Nanobody replacements on a helical face of Glutaredoxin 3

This site asks a nanobody to solve two chemical problems at once. The target surface is built from helices and carries a shallow greasy patch of alanine, leucine, methionine and tyrosine side chains, with little depth to grip. Around it lie charged residues, both basic and acidic, that reward a partner of opposite charge and penalize one left unpaired. A binder therefore has to cover the patch closely while placing its charges correctly. The target is Glutaredoxin 3, possibly a single domain of it. All structures here are models, and every effect on binding is a computed prediction, not a laboratory result.

Target, Glutaredoxin 3: MRHFKIITQDDCKYCDRAKALIREMGDTFSEINLSTFTEEARGAFKKRYGTVPQVFLETVRIGGSDDLAAWYAT

Starting nanobody: QVQLVETGGGLVQAGGSLRLSCATSGFTDGFNRSGWYRQAPGKERELVASIIGDVVIRYADSVKGRFTISRDNAKNTISLEMNSLKPDDTAVYYCNIRDLLRKGEDNWGQGTQVTVSS

The predicted pose of the binder on its target:
């Protein structure tokens, strides 16, 4: 039973898939939705990470939706 | 409407093999858990194998190493290769797809009988 942090935005199908996968595996998450942020904050995020979703477990970055699936498959 | 049809069941001697197939139709794009469950007389339905997103696979401990689940998206089929069959594997086997984006969207086949004789 783990708690993830996931950075998302509105209208993001891979964000929806990442959230659904975490729920199905019996884990939990907190969501940080970039669509509620200023344009400047979104730009800084995109410069550092590129895309959403970005999934973290504690301080460790797992990656996007496909990286999360691969992480669960091990 | 999603429909699931199992085939490949039958009578087989202990130590033998069977391949179950589940033809799917009416399936919409989504993010799904696909799987095989079984129910023996007088027992509850139990998970045999499942696959999420074609990569996250789970097996019941009793079948691990003997059964293999696979999904062919081009053929719209979910397969269960069953090897080293035992009398305890005797059950009705059901194909299942759960839509993980639409809560409560489980779909079940009618089941196929597998009987393993000693």
């Amino acid at each position: 039973m783990r708690h993830f942090k996931i950075i998302t935005q509105d209208d993001c199908k891979y964000c929806d898939r990442a959230k659904a996968l975490i729920r199905e595996m019996g884990d939990t998450f907190s969501e940080i939705n970039l669509s509620t942020f200023t344009e400047e904050a979104r730009g800084a995020f995109k410069k550092r990470y590129g895309t959403v979703p970005q999934v973290f477990l504690e301080t460790v970055r797992i990656g996007g939706s496909d990286d999360l699936a691969a992480w669960y498959a091990t | 409407q999603v429909q699931l049809v199992e085939t490949g069941g039958g009578l087989v001697q202990a130590g033998g093999s069977l391949r179950l197939s589940c033809a799917t139709s009416g399936f919409t794009d989504g993010f799904n858990r696909s799987g095989w469950y079984r129910q023996a007389p007088g027992k509850e339905r139990e998970l045999v194998a499942s696959i999420i997103g074609d990569v996250v696979i789970r097996y019941a401990d009793s079948v691990k190493g003997r059964f293999t689940i696979s999904r062919d998206n081009a053929k719209n089929t979910i397969s269960l290769e069953m090897n080293s069959l035992k009398p305890d594997d005797t059950a009705v086997y059901y194909c299942n797809i759960r839509d993980l984006l639409r809560k409560g969207e489980d779909n079940w086949g009618q089941g196929t009988q597998v009987t393993v004789s000693s």

Residues are numbered sequentially along each chain, not by an antibody scheme. On the target, L21, M25, A69, A70, Y72 and A73 form the greasy patch, with R17 and E24 as its charged neighbors. In the starting nanobody, CDR1 places F31 against R17, A20 and L21, and R33 in a salt bridge with E24. CDR2 sets I52, V55 and V56 on the patch, while CDR3 brings L100 to E24 and L101 to D16.

1. The first mutant combines two CDR1 replacements, N32Y and R33K. It scores above the starting design and becomes the parent sequence. K33 keeps the salt bridge with the target's E24 and also lies against it, whereas position 32 has no lasting contact before or after. Elsewhere, the binder's D29 now pairs with K13 and its R98 with E24. The added charge pairing probably helps, but the two replacements are not separated.

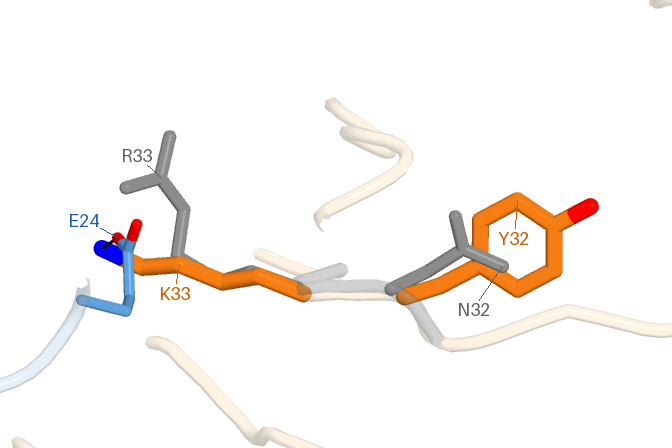
Close-up of R33K and N32Y near the target's E24, with the old side chains in gray, the new ones in orange and the target in blue. Only one of the repeated predictions is pictured each time, with dashes for its possible hydrogen bonds; the discussion ignores those that don't recur across predictions.

2. The next mutant carries F31I in CDR1 with V55I and R58K in CDR2. Predicted binding is greatly reduced, and the parent sequence stays. In the parent, F31 covers R17, A20 and L21, V55 sits on A69, and the R58 side chain hydrogen-bonds to the backbone of Y72. The mutant's model gives no reliable placement, so its new contacts cannot be read. Loss of the aromatic ring at 31 may contribute, but any of the three could be responsible.

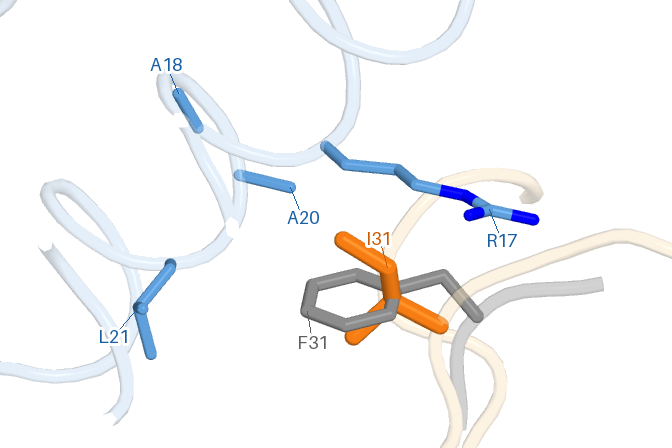
Close-up of F31I beside the target's R17, A18, A20 and L21.

3. D29E and K33T, both in CDR1, come together in this mutant. The pair is predicted to be severely damaging and is not kept. In the parent, D29 forms salt bridges with the target's K13 and R17, and K33 pairs with E24. The mutant's pose is too uncertain to show what replaces them. Glutamate preserves the charge at 29, but threonine has none to offer E24, which is a plausible part of the loss.

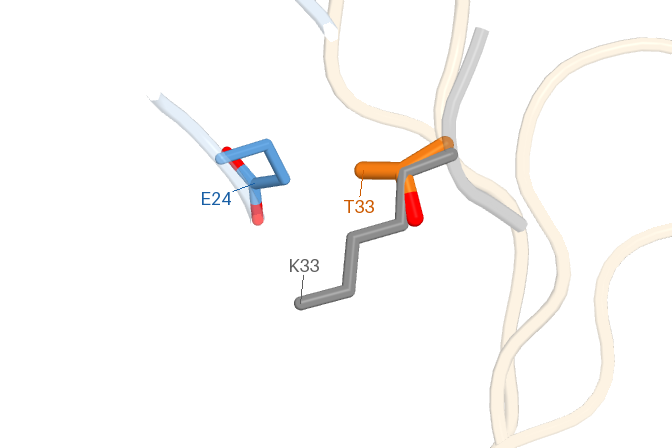
Close-up of K33T near the target's E24, with the variant laid onto the earlier design's pose.

4. A single replacement, F31Y, makes up this mutant. It is predicted to be advantageous, and Y31 enters the parent sequence. The contacts alone would not have suggested this: F31 touches R17, A20 and L21, while Y31 keeps only R17. Perhaps the tyrosine's polar hydroxyl is better suited than a bare ring to a spot beside a charged arginine, though the model does not prove it.

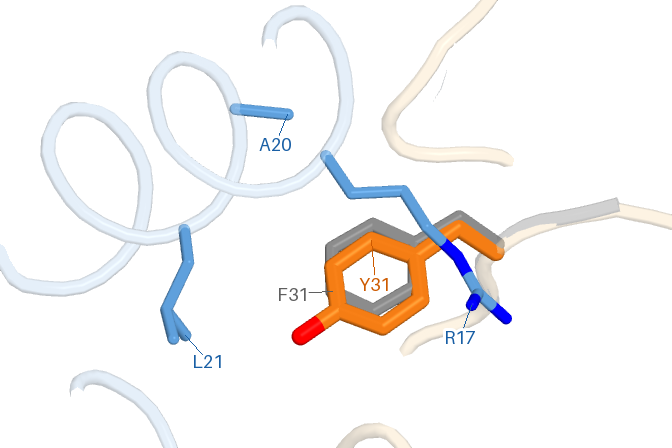
Close-up of F31Y with the target's R17, A20 and L21.

5. Here V56Y and R58K in CDR2 join L101M in CDR3. The mutant scores far below the parent sequence, which is retained. Y56 still covers M25 and Y72 and reaches A73, but gives up A69. M101 stays against D16 as L101 did, and V55 picks up A70. K58, however, has no steady contact, so the hydrogen bond from R58 to the Y72 backbone is gone. That lost polar contact is a reasonable suspect, though not an isolated one.

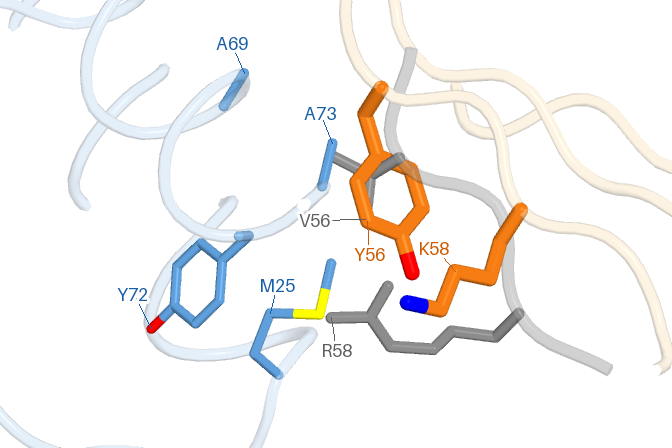
Close-up of V56Y and R58K with the target's M25, A69, Y72 and A73.

6. This mutant has one replacement in each loop: G30S, R58F and L101D. It is predicted to weaken binding strongly, so none is carried forward. In the parent, G30 only grazes R17, R58 bonds to the Y72 backbone, and L101 rests on D16. No dependable pose emerges for the mutant. Phenylalanine at 58 cannot make a side-chain hydrogen bond, which may matter, but the effects of S30 and D101 remain unresolved.

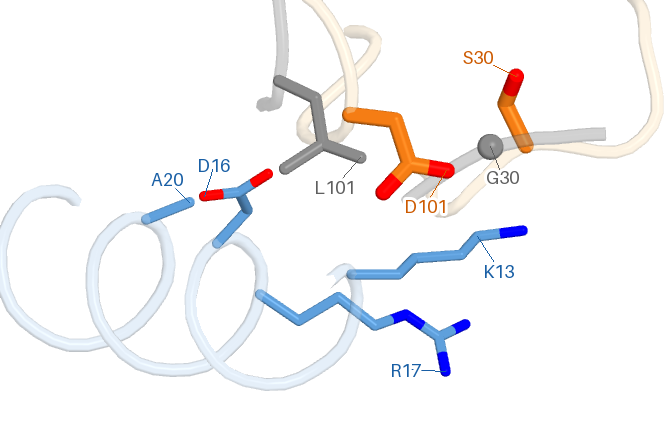
Close-up of L101D and G30S near the target's K13, D16, R17 and A20, with the variant laid onto the earlier design's pose.

7. G30E is tested alone. Predicted binding is reduced, and glycine stays in the parent sequence. On paper, a glutamate near the target's R17 looks attractive, since the charges are opposite. In the model, E30 touches R17 only slightly, just as G30 did, and forms no salt bridge. The contacts do not explain why the mutant falls behind.

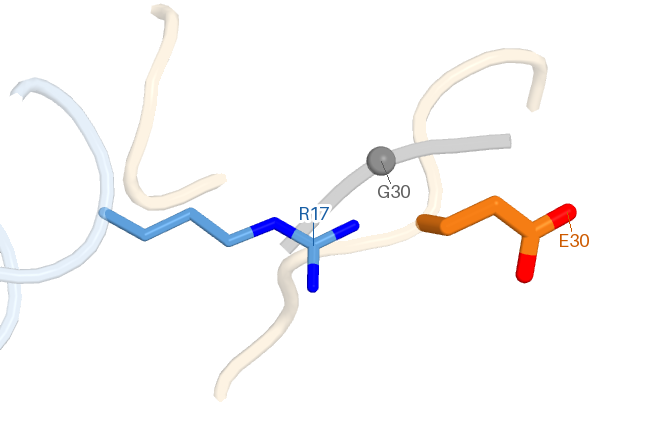
Close-up of G30E near the target's R17.

8. I52T and R58E in CDR2 are combined with R98F in CDR3. The set is predicted to be highly damaging, leaving the parent sequence as it was. There, I52 lies on L21, R58 bonds to the Y72 backbone, and R98 forms a salt bridge with E24. The mutant has no trustworthy pose. It removes a greasy side chain, reverses one charge and deletes another; losing the positive partner for E24 probably hurts, but the shares cannot be divided.

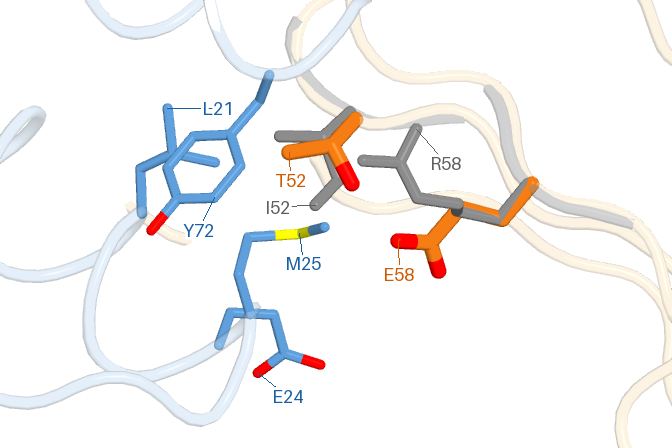
Close-up of I52T and R58E near the target's L21, E24, M25 and Y72, with the variant laid onto the earlier design's pose.

9. Two CDR1 replacements, Y31F and K33R, define this mutant. It scores below the parent sequence and is set aside. F31 regains A20 and L21 alongside R17, so greasy contact actually increases. R33 keeps the salt bridge with E24 but no longer lies against that residue, and the binder's R98 loses its own salt bridge there. Weaker charge pairing around E24 could outweigh the added contact, though the pair is not separated.

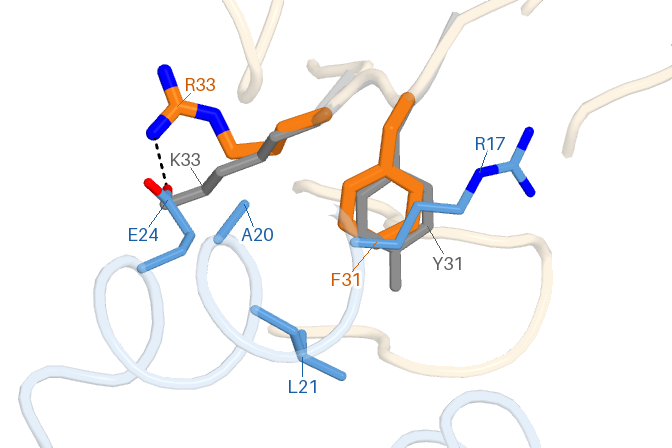
Close-up of Y31F and K33R with the target's R17, A20, L21 and E24.

10. K33R appears again, now with R98K and L101G in CDR3. Predicted binding is reduced, and the parent sequence holds. Both R33 and K98 still form salt bridges with E24, so positive charge is preserved at each position. What disappears is the packing of K33 on E24 and of L101 on D16, since glycine has no side chain to offer. R58 gains contact with M25. The lost packing may explain the drop, but no single replacement can be blamed.

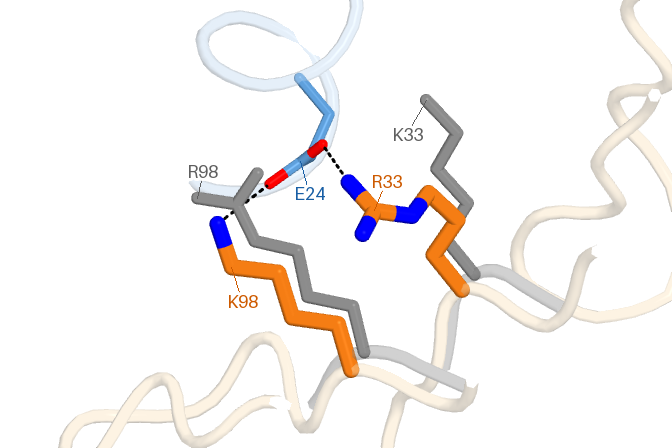
Close-up of K33R and R98K near the target's E24.

11. K33F stands alone in this mutant. It is predicted to weaken binding, and lysine remains. F33 still lies against E24, but the salt bridge is gone, and L100 loses its contact with the same residue. R58 gains M25. With only one replacement, the inference is cleaner: an uncharged aromatic ring seems a poor exchange for a positive charge facing the acidic E24.

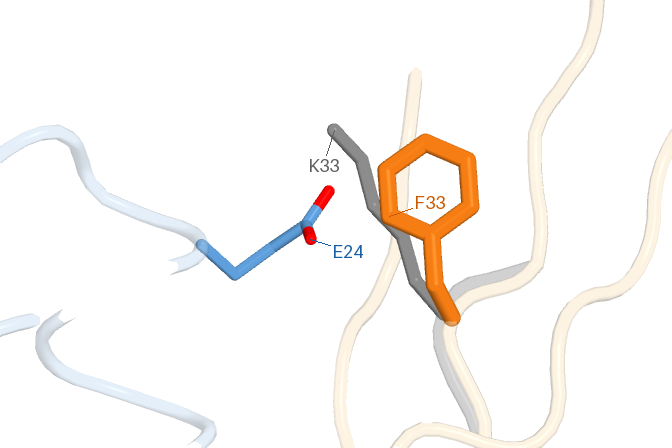
Close-up of K33F near the target's E24.

12. Three neighboring CDR2 replacements, G53A, V55I and V56I, are made together. The mutant scores above the parent sequence and takes its place. I55 settles on A69, A70 and A73, where V55 only brushed A69 and A73. I56 keeps M25, A69 and Y72 and adds L21 and A73. A53 makes no steady contact. The slightly larger greasy side chains probably cover the patch better, although the individual contributions are unknown.

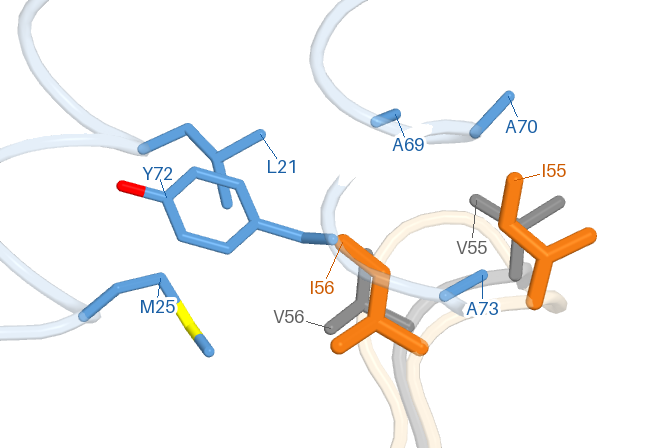
Close-up of V56I and V55I with the target's L21, M25, A69, A70, Y72 and A73.

13. This mutant brings S34L in CDR1, D54G in CDR2 and L101D in CDR3. Predicted binding is improved, and all three enter the parent sequence. Positions 34 and 54 have no steady target contact before or after. At 101, packing on D16 gives way to a salt bridge with R17, while I52 loses L21. The new pairing of opposite charges is the likeliest visible reason, but L34 and G54 may also contribute.

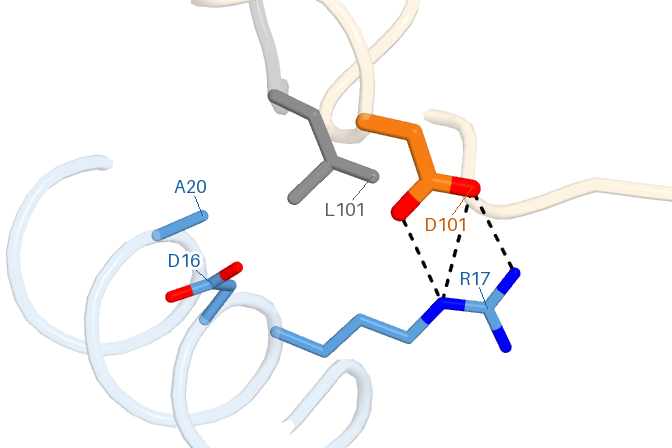
Close-up of L101D near the target's D16, R17 and A20.

14. G30Q is another single replacement. It is predicted to be damaging, though not severely, and G30 stays. Glutamine is polar but uncharged, and it touches the target's R17 as lightly as glycine does. Nothing in the contacts accounts for the lower ranking.

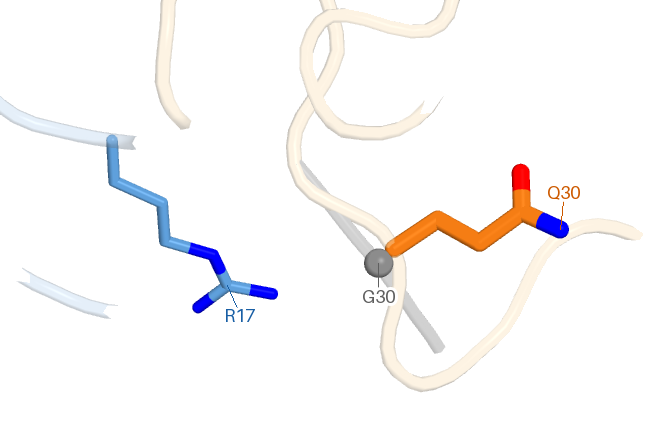
Close-up of G30Q near the target's R17.

15. Y31F and K33R return, this time with I56V. The mutant falls far below the parent sequence and is dropped. F31 keeps R17 but loses L21, and R33 retains its salt bridge with E24 without the packing. V56 also gives up L21, while R58 shifts its hydrogen bond from the backbone of Y72 to that of E24. Thinner greasy cover over L21 is a plausible cause, shared between positions 31 and 56.

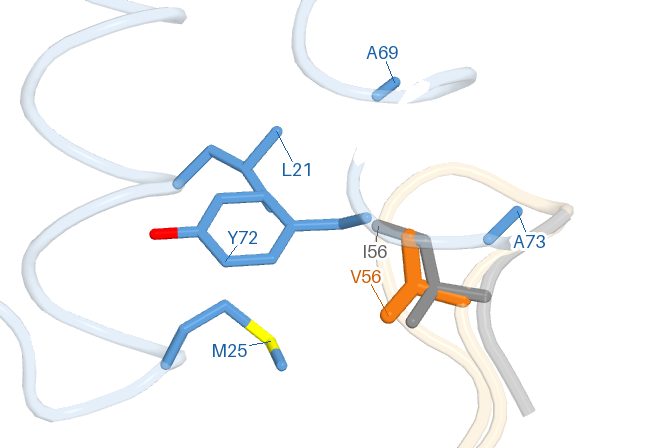
Close-up of I56V with the target's L21, M25, A69, Y72 and A73.

16. Y31V, A53S and R98Y place one replacement in each loop. Together they are predicted to weaken binding greatly, and the parent sequence is unchanged. It has Y31 on R17 and L21, A53 lightly touching A69, and R98 in a salt bridge with E24. The mutant's placement is too unsure to interpret. Tyrosine at 98 carries no positive charge for E24, a likely handicap, but valine at 31 and serine at 53 are not ruled out.

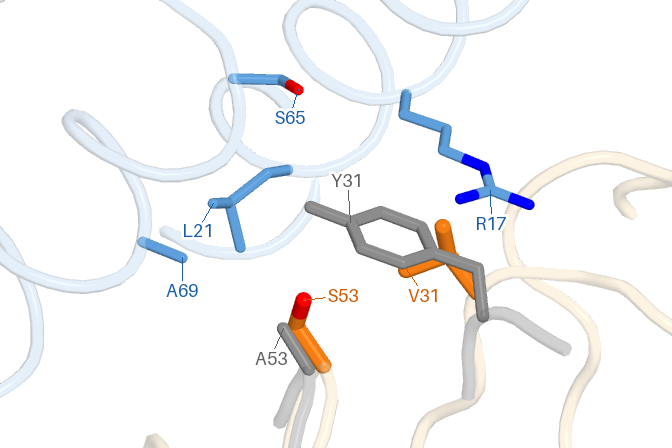
Close-up of Y31V and A53S near the target's R17, L21, S65 and A69.

17. I56L, R58L and D101L all introduce leucine. The result is predicted to be strongly damaging, and none is adopted. In the parent, I56 covers L21, M25, A69, Y72 and A73; R58 lies on M25 and bonds to the Y72 backbone; D101 pairs with R17. The mutant yields no pose worth reading in detail. Two charged side chains become greasy, so lost polar contacts probably matter, but the role of I56L is unclear.

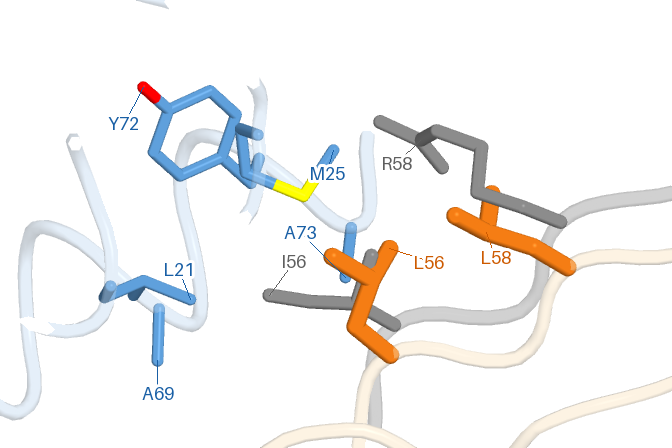
Close-up of I56L and R58L near the target's L21, M25, A69, Y72 and A73.

The best design is therefore the parent sequence set by the thirteenth mutant, and it is predicted to bind far better than the starting nanobody.

Final nanobody: QVQLVETGGGLVQAGGSLRLSCATSGFTDGYYKLGWYRQAPGKERELVASIIAGIIIRYADSVKGRFTISRDNAKNTISLEMNSLKPDDTAVYYCNIRDLDRKGEDNWGQGTQVTVSS

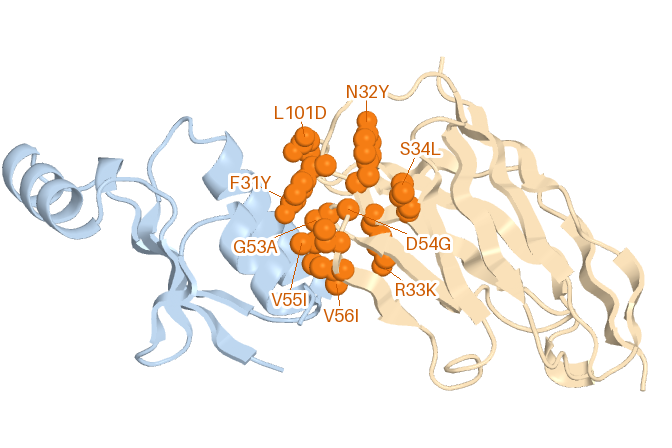
The whole final complex, with the target in pale blue, the binder in pale orange and the side chains that differ from the start as orange spheres.

What this target wants, as far as the predictions show, is a snug greasy center framed by well-placed charges. In CDR2, the binder's I55 and I56 cover the alanines, M25, Y72 and L21. Isoleucine at both positions arrived in a favorable group, while valine, leucine and tyrosine at 56 appear only in losing combinations. V55I also occurs in one losing set, so its benefit depends on context or on its companions.

Facing E24, the predictions favor positive charge at 33 and 98. Lysine at 33 has the clearest support, because phenylalanine fails there on its own; arginine keeps the charge but appears only in losing groups. R98 is best left alone, with the caution that it was never changed singly. The same caution applies to R58, whose side chain reaches the Y72 backbone: lysine, phenylalanine, glutamate and leucine all sit in heavily losing sets.

Near R17, tyrosine at 31 is favored over phenylalanine by a direct single comparison. Aspartate at 101 can pair with R17, but it appears in both a losing and a winning group, so its value is less certain. Glycine at 30 should stay, since glutamate and glutamine each lower the prediction alone. Above all, the predictions advise against removing the positive charges that face E24, and against judging a replacement by the number of its contacts alone.